# Side-chain chemistry at the interface of a minibinder and a Blastococcus immunity protein

An acidic protein poses a particular problem for a binder: its carboxylates are well solvated, and any partner that covers them must repay the cost of displacing that water. Immunity protein 51 of a polymorphic toxin system from Blastococcus is such a target, rich in aspartate and glutamate. Here an 83-residue helical minibinder was modelled against it, using a target sequence that may represent a single domain. Nothing was measured at the bench, and all structures and outcomes were computed predictions.

Target sequence: MPLVSYDVAVWAGPRPADDEAAAEQFELFVEVLDDDEPPAPSSAMVAFLEDLLSVLPALDESEDPRSPWATGPEPGDVSGDFAYLTMTYPGAEAALDTVAAVARRHGLVCFDPQDERLL

Starting binder: MSEEERRRREEEGRAEMERRFEIILRRIQTPEGREIIRRTLEEFIRRGIYNPERLMRSIPVRLYRLNIRLRRRRREGEEGEER

Predicted complex (target, then binder):
């Protein structure tokens, strides 16, 4: 079966030592995303999201072709120090490097859960 | 905290959840992805959770978990036997 989206995770904190450690940290973040009362986004994550959306506009009814997103992203898609970003396959082909570059310029960890590797 | 304010917020939240649901369905084309999105919205409504930010945060995690399951089935070859 084909995959339904191409996703990337971005978070603040120490960069994991390797891809396995990154995958472990990713799973911890993912397990708390459904919490009833998630933490407010940190200022670092808000700054990252604002910068990201300035170059890759959020998904809305206009369906801007520059938007790679399958859902969101919106301020509420960030929880504390963690953002989980979902793209369509054509969107990720066009934009994954940009997402990683924006994350890097903000000093954030960027992780690809499909390939299970740090970006 | 007032009862009327809570009810009003819930009505607004439900309407916003439904609007976002329709936008996402134009982007996610696979039947499995669409099913997860629909079930998530139905679950939130059934539980009385009218919070669009929570809905939007939950959908990517559920899609990720579905993608993991689909990849494991392809590796094991089990998917090809039943169709």
């Amino acid at each position: 079966m084909p995959l339904v989206s191409y996703d990337v995770a971005v978070w603040a904190g120490p960069r994991p030592a390797d891809d396995e450690a990154a995958a472990e940290q990713f799973e911890l973040f993912v397990e708390v995303l459904d919490d009833d009362e998630p933490p407010a986004p940190s200022s670092a994550m808000v700054a990252f999201l604002e910068d990201l959306l300035s170059v890759l506009p959020a998904l809305d009814e206009s369906e801007d072709p520059r938007s790679p997103w399958a859902t969101g992203p919106e301020p509420g898609d960030v929880s504390g120090d963690f953002a989980y970003l979902t793209m369509t396959y054509p969107g990720a082909e066009a934009a994954l490097d940009t997402v990683a570059a924006v994350a890097r310029r903000h000093g954030l960890v960027c992780f690809d859960p499909q390939d299970e590797r740090l970006l | 905290m007032s009862e009327e304010e809570r009810r009003r917020r819930e009505e607004e939240g439900r309407a916003e959840m439904e609007r976002r649901f329709e936008i996402i369905l134009r982007r996610i084309q696979t039947p499995e992805g669409r099913e997860i999105i629909r079930r998530t919205l139905e679950e939130f409504i059934r539980r009385g959770i009218y919070n669009p930010e929570r809905l939007m945060r939950s959908i990517p995690v559920r899609l990720y978990r579905l993608n993991i399951r689909l990849r494991r089935r392809r590796r094991e070859g089990e998917e090809g036997e039943e169709r």

Each mutant carried one or more swaps in the binder and was compared with the baseline, the best design up to that point. The starting binder, which served as the first baseline, could not be placed on the target with confidence.

## The N-terminal segment and neighbouring strands

Under S58D/V61S, predicted binding to the target was worse. Both swaps lay in the binder's third helix, one adding a negative charge and the other replacing a hydrophobic side chain with a small polar one. Neither version docked reliably, so contacts could not explain the result, and the starting design was kept.

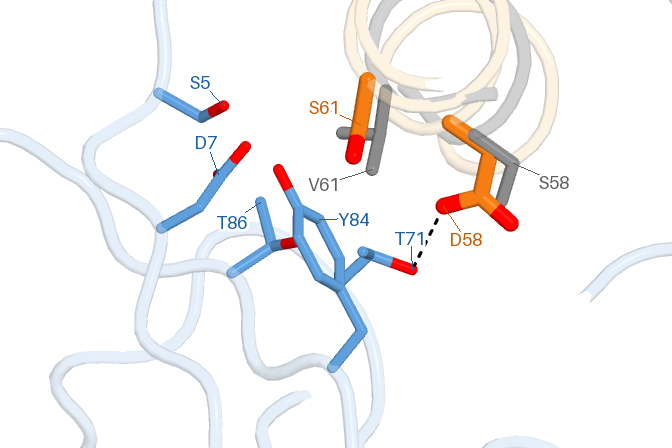
S58D/V61S near target Ser5, Asp7, Tyr84 and Thr86, with the old binder laid onto the new pose and with old side chains gray, new ones orange and target residues blue. Here and below, any dashes link polar atoms that lie close in one sampled model; only those that persist from model to model count as bonds in the text.

T30N/P60K left the design a stronger binder in the model. A defined pose emerged, in which binder Asn30, in the loop after the first helix, hydrogen-bonded to the backbone of target Pro2 and rested against Val4. Binder Lys60 lay against target Tyr84. Removing a proline may have steadied the third helix, and lysine plausibly suited the acidic surface, but the two contributions could not be separated. This mutant became the baseline.

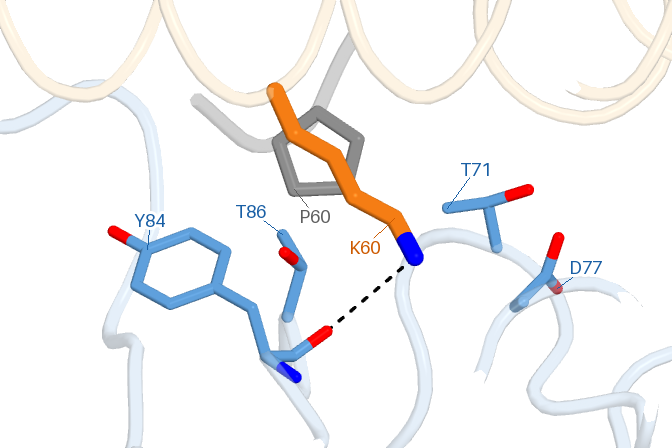
P60K with target Thr71, Asp77, Tyr84 and Thr86.

My read on G33Y was a probable loss in predicted affinity. Gly33, in the binder's second helix, had only grazed target Val4, and with tyrosine in its place the pose was no longer reliable. The ring may have been too large for a spot so close to the target, and the swap was discarded.

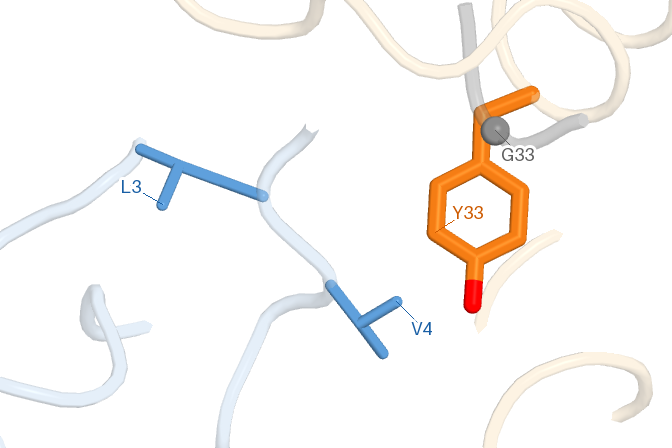
G33Y beside target Leu3 and Val4.

Under N67Q, computed binding was essentially unaffected. Asn67, in the binder's third helix, had packed against target Leu3 and Val4 and hydrogen-bonded to the backbone of Val4 and Ser5. The longer glutamine kept the Val4 packing and the Ser5 backbone bond, gave up the rest, and formed new hydrogen bonds to Ser5 and Asp7. Elsewhere, binder Ser58 lost its bond to target Asp34, and binder Lys60 its packing on target Tyr84. Gains and losses apparently cancelled, and the baseline stood.

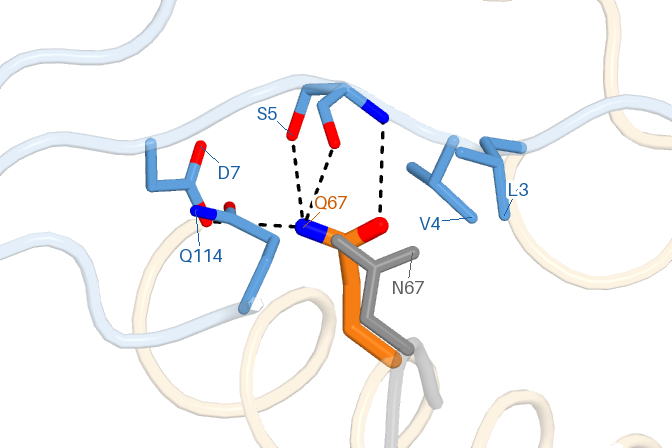
N67Q with target Leu3, Val4, Ser5, Asp7 and Gln114.

Q29E left the design about as good a binder, according to the prediction. Neither glutamine nor glutamate at this binder loop position held a steady contact with the target, which probably explained why the added charge mattered so little. The swap was not adopted.

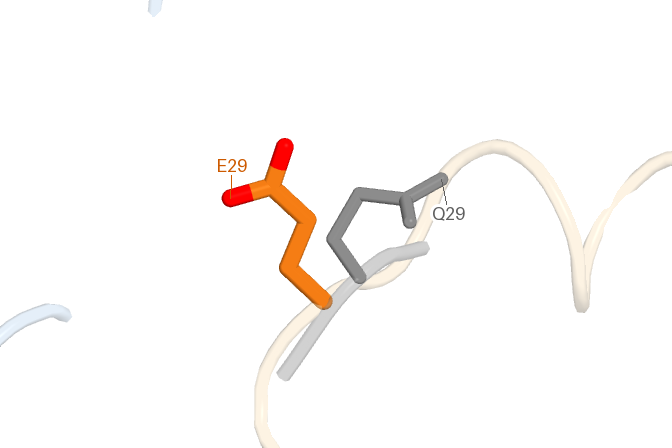
Q29E, with no target residue near enough to be drawn.

## The loops bordering the site

I read I24F as a probable gain in modelled affinity. Ile24, on the binder's first helix, had touched target Thr71, whereas phenylalanine covered both Thr71 and Ala70. A broad ring seemed well suited to the methyl groups of this loop. Binder Arg57 also settled against target Asp34 as binder Ser58 lost its hydrogen bond there. Phe24 was carried forward.

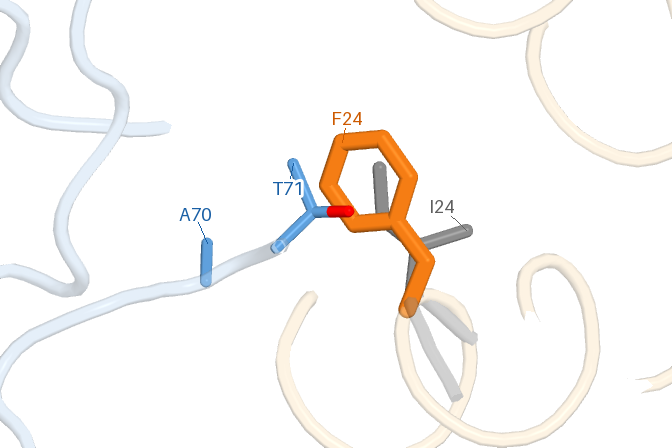
I24F against target Ala70 and Thr71.

Under N30D/L66R, binding was predicted to be worse. Binder Asp30 still touched target Val4 but lacked the bond to the Pro2 backbone, consistent with aspartate having no amide NH to offer a carbonyl. In the third helix, Arg66 packed on target Val4 as leucine had, though it brought a charge to a nonpolar contact. Binder Arg71 also lost touch with target Leu3. Either swap could have been responsible, and neither was kept.

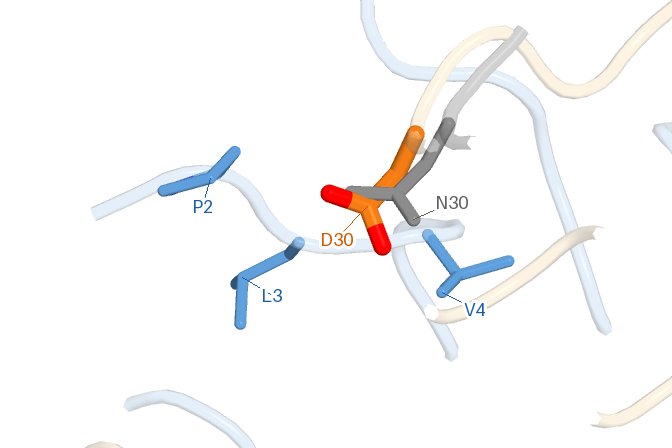
N30D with target Pro2, Leu3 and Val4.

I23F/S58V made for a weaker binder in the prediction. On the binder's first helix, Ile23 had packed against target Leu59, but phenylalanine lay against Asp60 and Glu61 instead, exchanging a hydrophobic partner for acidic ones. Binder Val58 pressed on target Asp34, which serine had only brushed. Binder Arg57 lost its packing on that aspartate, and binder Tyr64 its packing on target Glu27. The loss may have reflected either misplaced nonpolar group, and the baseline was retained.

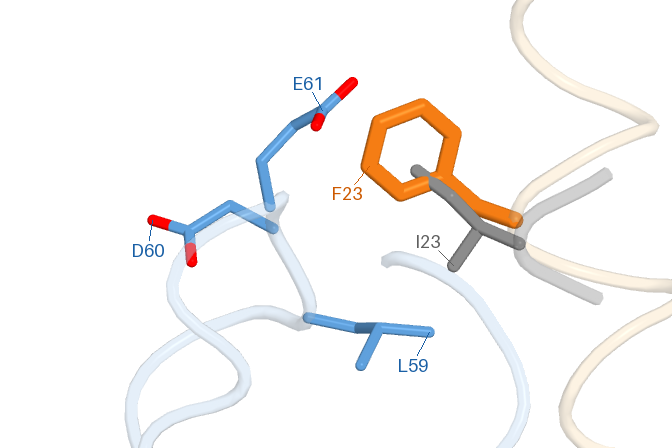
I23F beside target Leu59, Asp60 and Glu61.

My reading of R54Y/N67Q was that predicted affinity probably rose. Arg54, in the binder's third helix, had formed a salt bridge with target Asp36, while tyrosine lay along Asp34, Asp35 and Asp36 together. Binder Gln67 again reached target Ser5 and Asp7. Binder Ser58 regained its bond to target Asp34, although binder Arg57 left that residue and binder Leu70 and Arg71 left target Leu3. Since N67Q alone had been neutral, the wider coverage by tyrosine was the likelier cause, but the baseline had changed between those tests. Both swaps were carried forward.

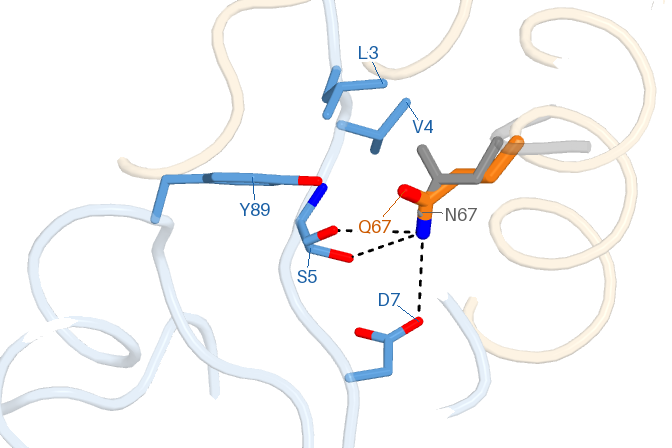
N67Q with target Leu3, Val4, Ser5, Asp7 and Tyr89.

Under Q29E, applied to this newer baseline, modelled binding was about the same. Binder Gln29 had no steady partner, and glutamate made only glancing contact with target Leu3. The position appeared to sit at the margin of the interface, and glutamine stayed.

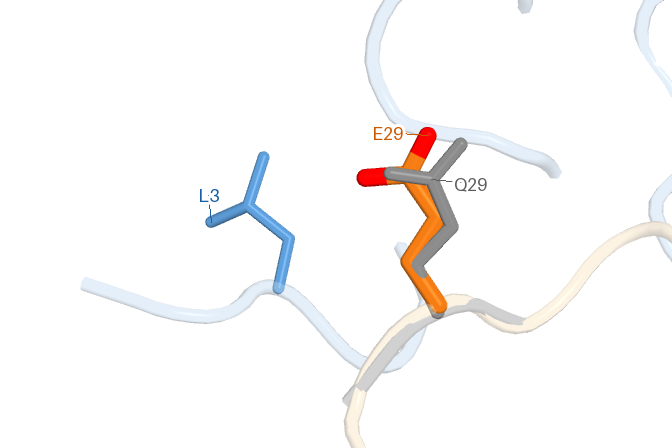
Q29E near target Leu3.

## The target helix and the surrounding surface

I68K yielded a design expected to bind more strongly. Ile68, in the binder's third helix, had made no lasting contact, whereas lysine formed a salt bridge with Glu27 on a helix of the target. A long, flexible cation evidently reached a carboxylate that the short hydrocarbon could not use. The gain came despite the loss of the bond between binder Ser58 and target Asp34, and Lys68 joined the baseline.

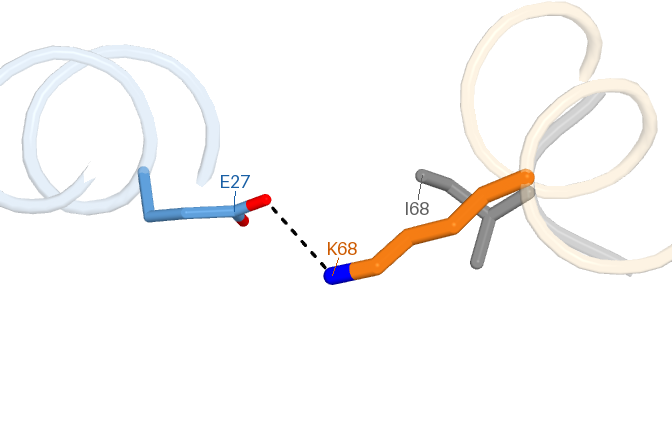
I68K with target Glu27.

I took G33Y, on this background, to be a probable loss in computed affinity. This time the pose held: binder Tyr33 packed on target Val4, which glycine had scarcely reached, and binder Ser58 recovered its bond to target Asp34. These added contacts did not explain the decline, though crowding by the ring would have fitted both tests of this swap. Glycine was retained.

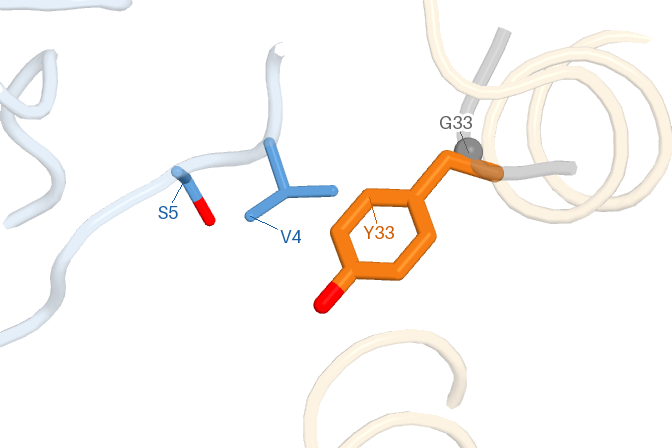
G33Y with target Val4 and Ser5.

Under Y64M/L66I, predicted binding was far worse. Tyr64, in the binder's third helix, had packed against target Phe26, Glu27 and Val30 while hydrogen-bonding to Glu27. Methionine kept Phe26 and Val30 and reached Tyr84, but lost Glu27 altogether. Binder Ile66 lacked even the light touch of leucine on target Val4, and binder Tyr54 slipped off target Asp34. Losing the tyrosine ring and hydroxyl seemed the more serious change, although a β-branched isoleucine could also have strained the helix. Both swaps were dropped.

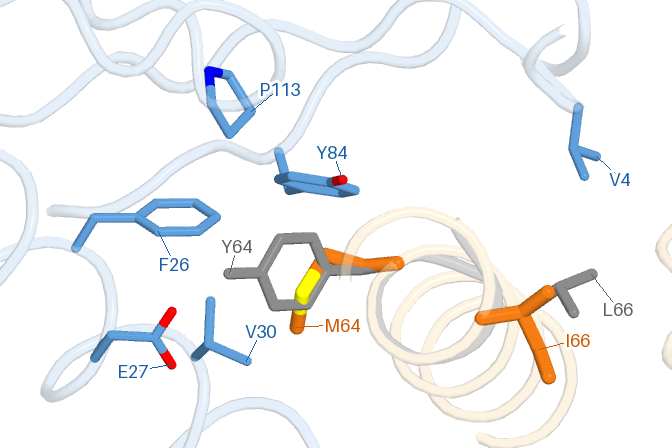
Y64M/L66I with target Val4, Phe26, Glu27, Val30, Tyr84 and Pro113.

R27I/K60M left a much weaker binder in the model. Arg27, on the binder's first helix, had packed against target Leu59, Ala70 and Thr88 and hydrogen-bonded to the backbone of Ser67 and Trp69. Binder Lys60 had packed on target Tyr84 and bonded to its backbone. With both side chains made nonpolar, the design no longer docked with confidence. At least one of these charged hydrogen-bond donors probably anchored the pose, and the baseline kept both.

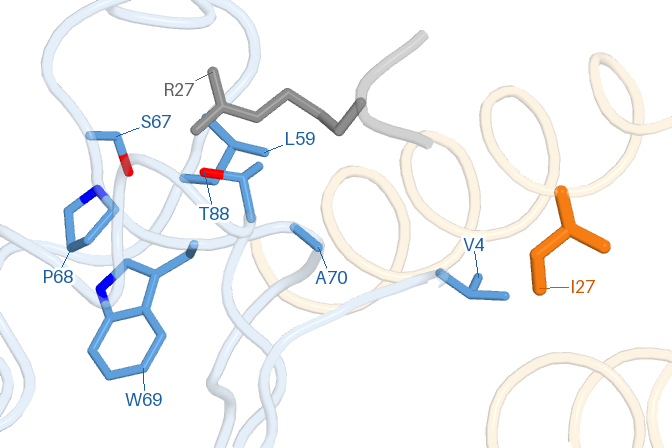
R27I near target Leu59, Ser67, Trp69, Ala70 and Thr88, with the mutant laid onto the earlier design's pose.

My assessment of F24I/V61I was a probable drop in predicted affinity. Binder Phe24 had by then spanned target Ala70, Thr71 and Thr86, and isoleucine reached only Thr71. In the third helix, binder Val61 had fitted against target Val30, Leu33 and Asp34; the larger isoleucine lost Val30, as did binder Tyr64. The result agreed with the earlier advantage of phenylalanine, so the cost of Ile61 itself remained uncertain. The mutant was set aside.

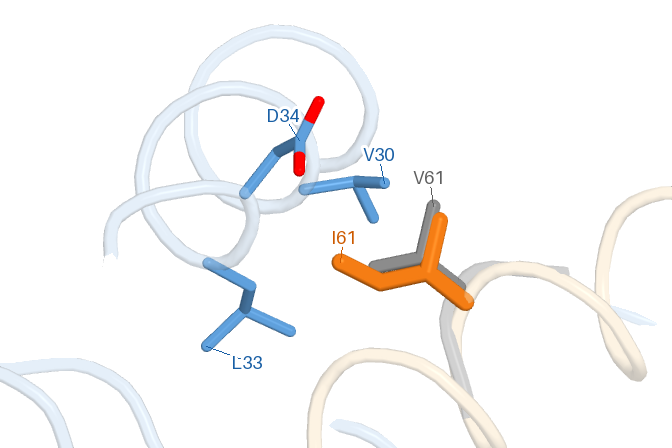
V61I against target Val30, Leu33 and Asp34.

Under R26E/K60R, computed binding was much worse. Arg26, on the binder's first helix, had formed a salt bridge with target Glu63, whereas glutamate found no steady partner and was presumably repelled. Binder Arg60 kept the packing on target Tyr84 but traded the backbone bond for a salt bridge with Asp77 and a hydrogen bond to Thr86. The charge reversal was the more obvious suspect, yet the lost Tyr84 bond, also absent from the K60M mutant, may have mattered too. Neither swap was kept.

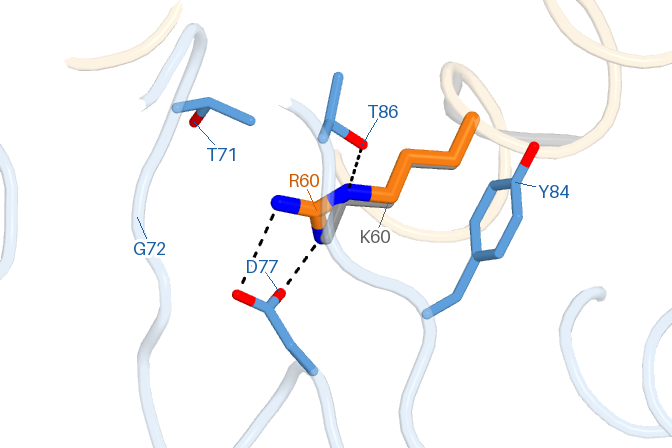
K60R with target Thr71, Asp77, Tyr84 and Thr86.

L41F/E53D gave a binder predicted to be stronger. Position 41, in the binder's second helix, made no steady target contact with either side chain, and Asp53 in the third helix rested on target Gly76 just as glutamate had. On the first helix, binder Arg19 and Ile23 gained packing against target Glu61, while binder Arg20 exchanged its salt bridge with target Glu74 for packing. The swapped residues' own contacts did not explain the gain, which may have come from a small shift among the binder's helices. Both swaps were retained.

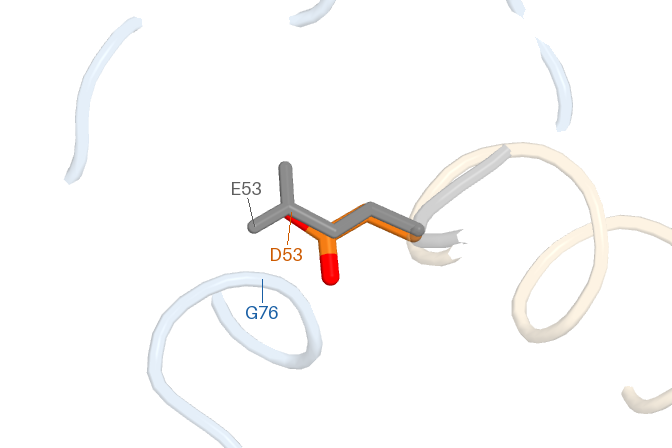
E53D beside target Gly76.

## The interface as a whole

The L41F/E53D mutant was the best design overall, and it also carried I24F, T30N, R54Y, P60K, N67Q and I68K. It docked confidently and was predicted to bind far better than the starting design.

Final binder: MSEEERRRREEEGRAEMERRFEIFLRRIQNPEGREIIRRTFEEFIRRGIYNPDYLMRSIKVRLYRLQKRLRRRRREGEEGEER

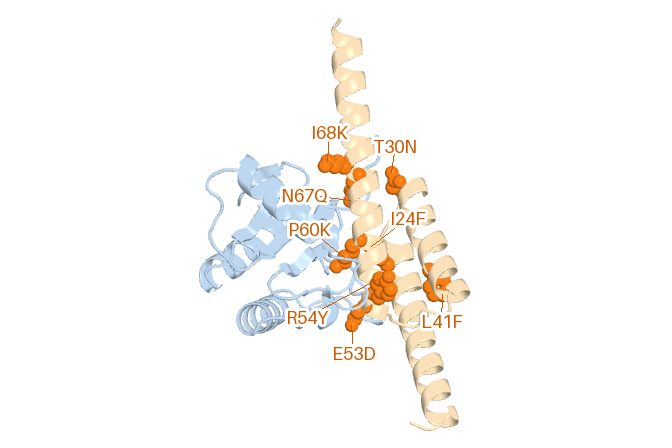
The final complex, with the target pale blue, the binder pale orange and side chains that differ from the start shown as orange spheres.

The predictions favored a binder that engaged the target mainly through its first and third helices, pairing basic side chains with acidic edges and laying aromatic rings across the surface between them. Single swaps supported phenylalanine at binder position 24, over target Ala70 and Thr71, and lysine at 68, opposite target Glu27.

The other preferences were inferred from paired swaps and modelled contacts. On the first helix, these were Ile23 against target Leu59, Arg26 facing target Glu63, and Arg27 bonding to the target backbone at Ser67 and Trp69. On the third, they were Tyr54 along the target's aspartate loop, Lys60 between target Asp77 and Tyr84, a compact Val61 against target Val30 and Leu33, and Tyr64 on the target helix. Amides suited the target's N-terminal segment, with asparagine at binder position 30 and either asparagine or glutamine at 67, while position 29 tolerated glutamine or glutamate.

The predictions disfavored tyrosine in place of binder Gly33. With less certainty about individual swaps, they also argued against acids at binder positions 26 and 30, a bulky ring at 23, and nonpolar replacements for the hydrogen-bonding side chains at 27, 60 and 64.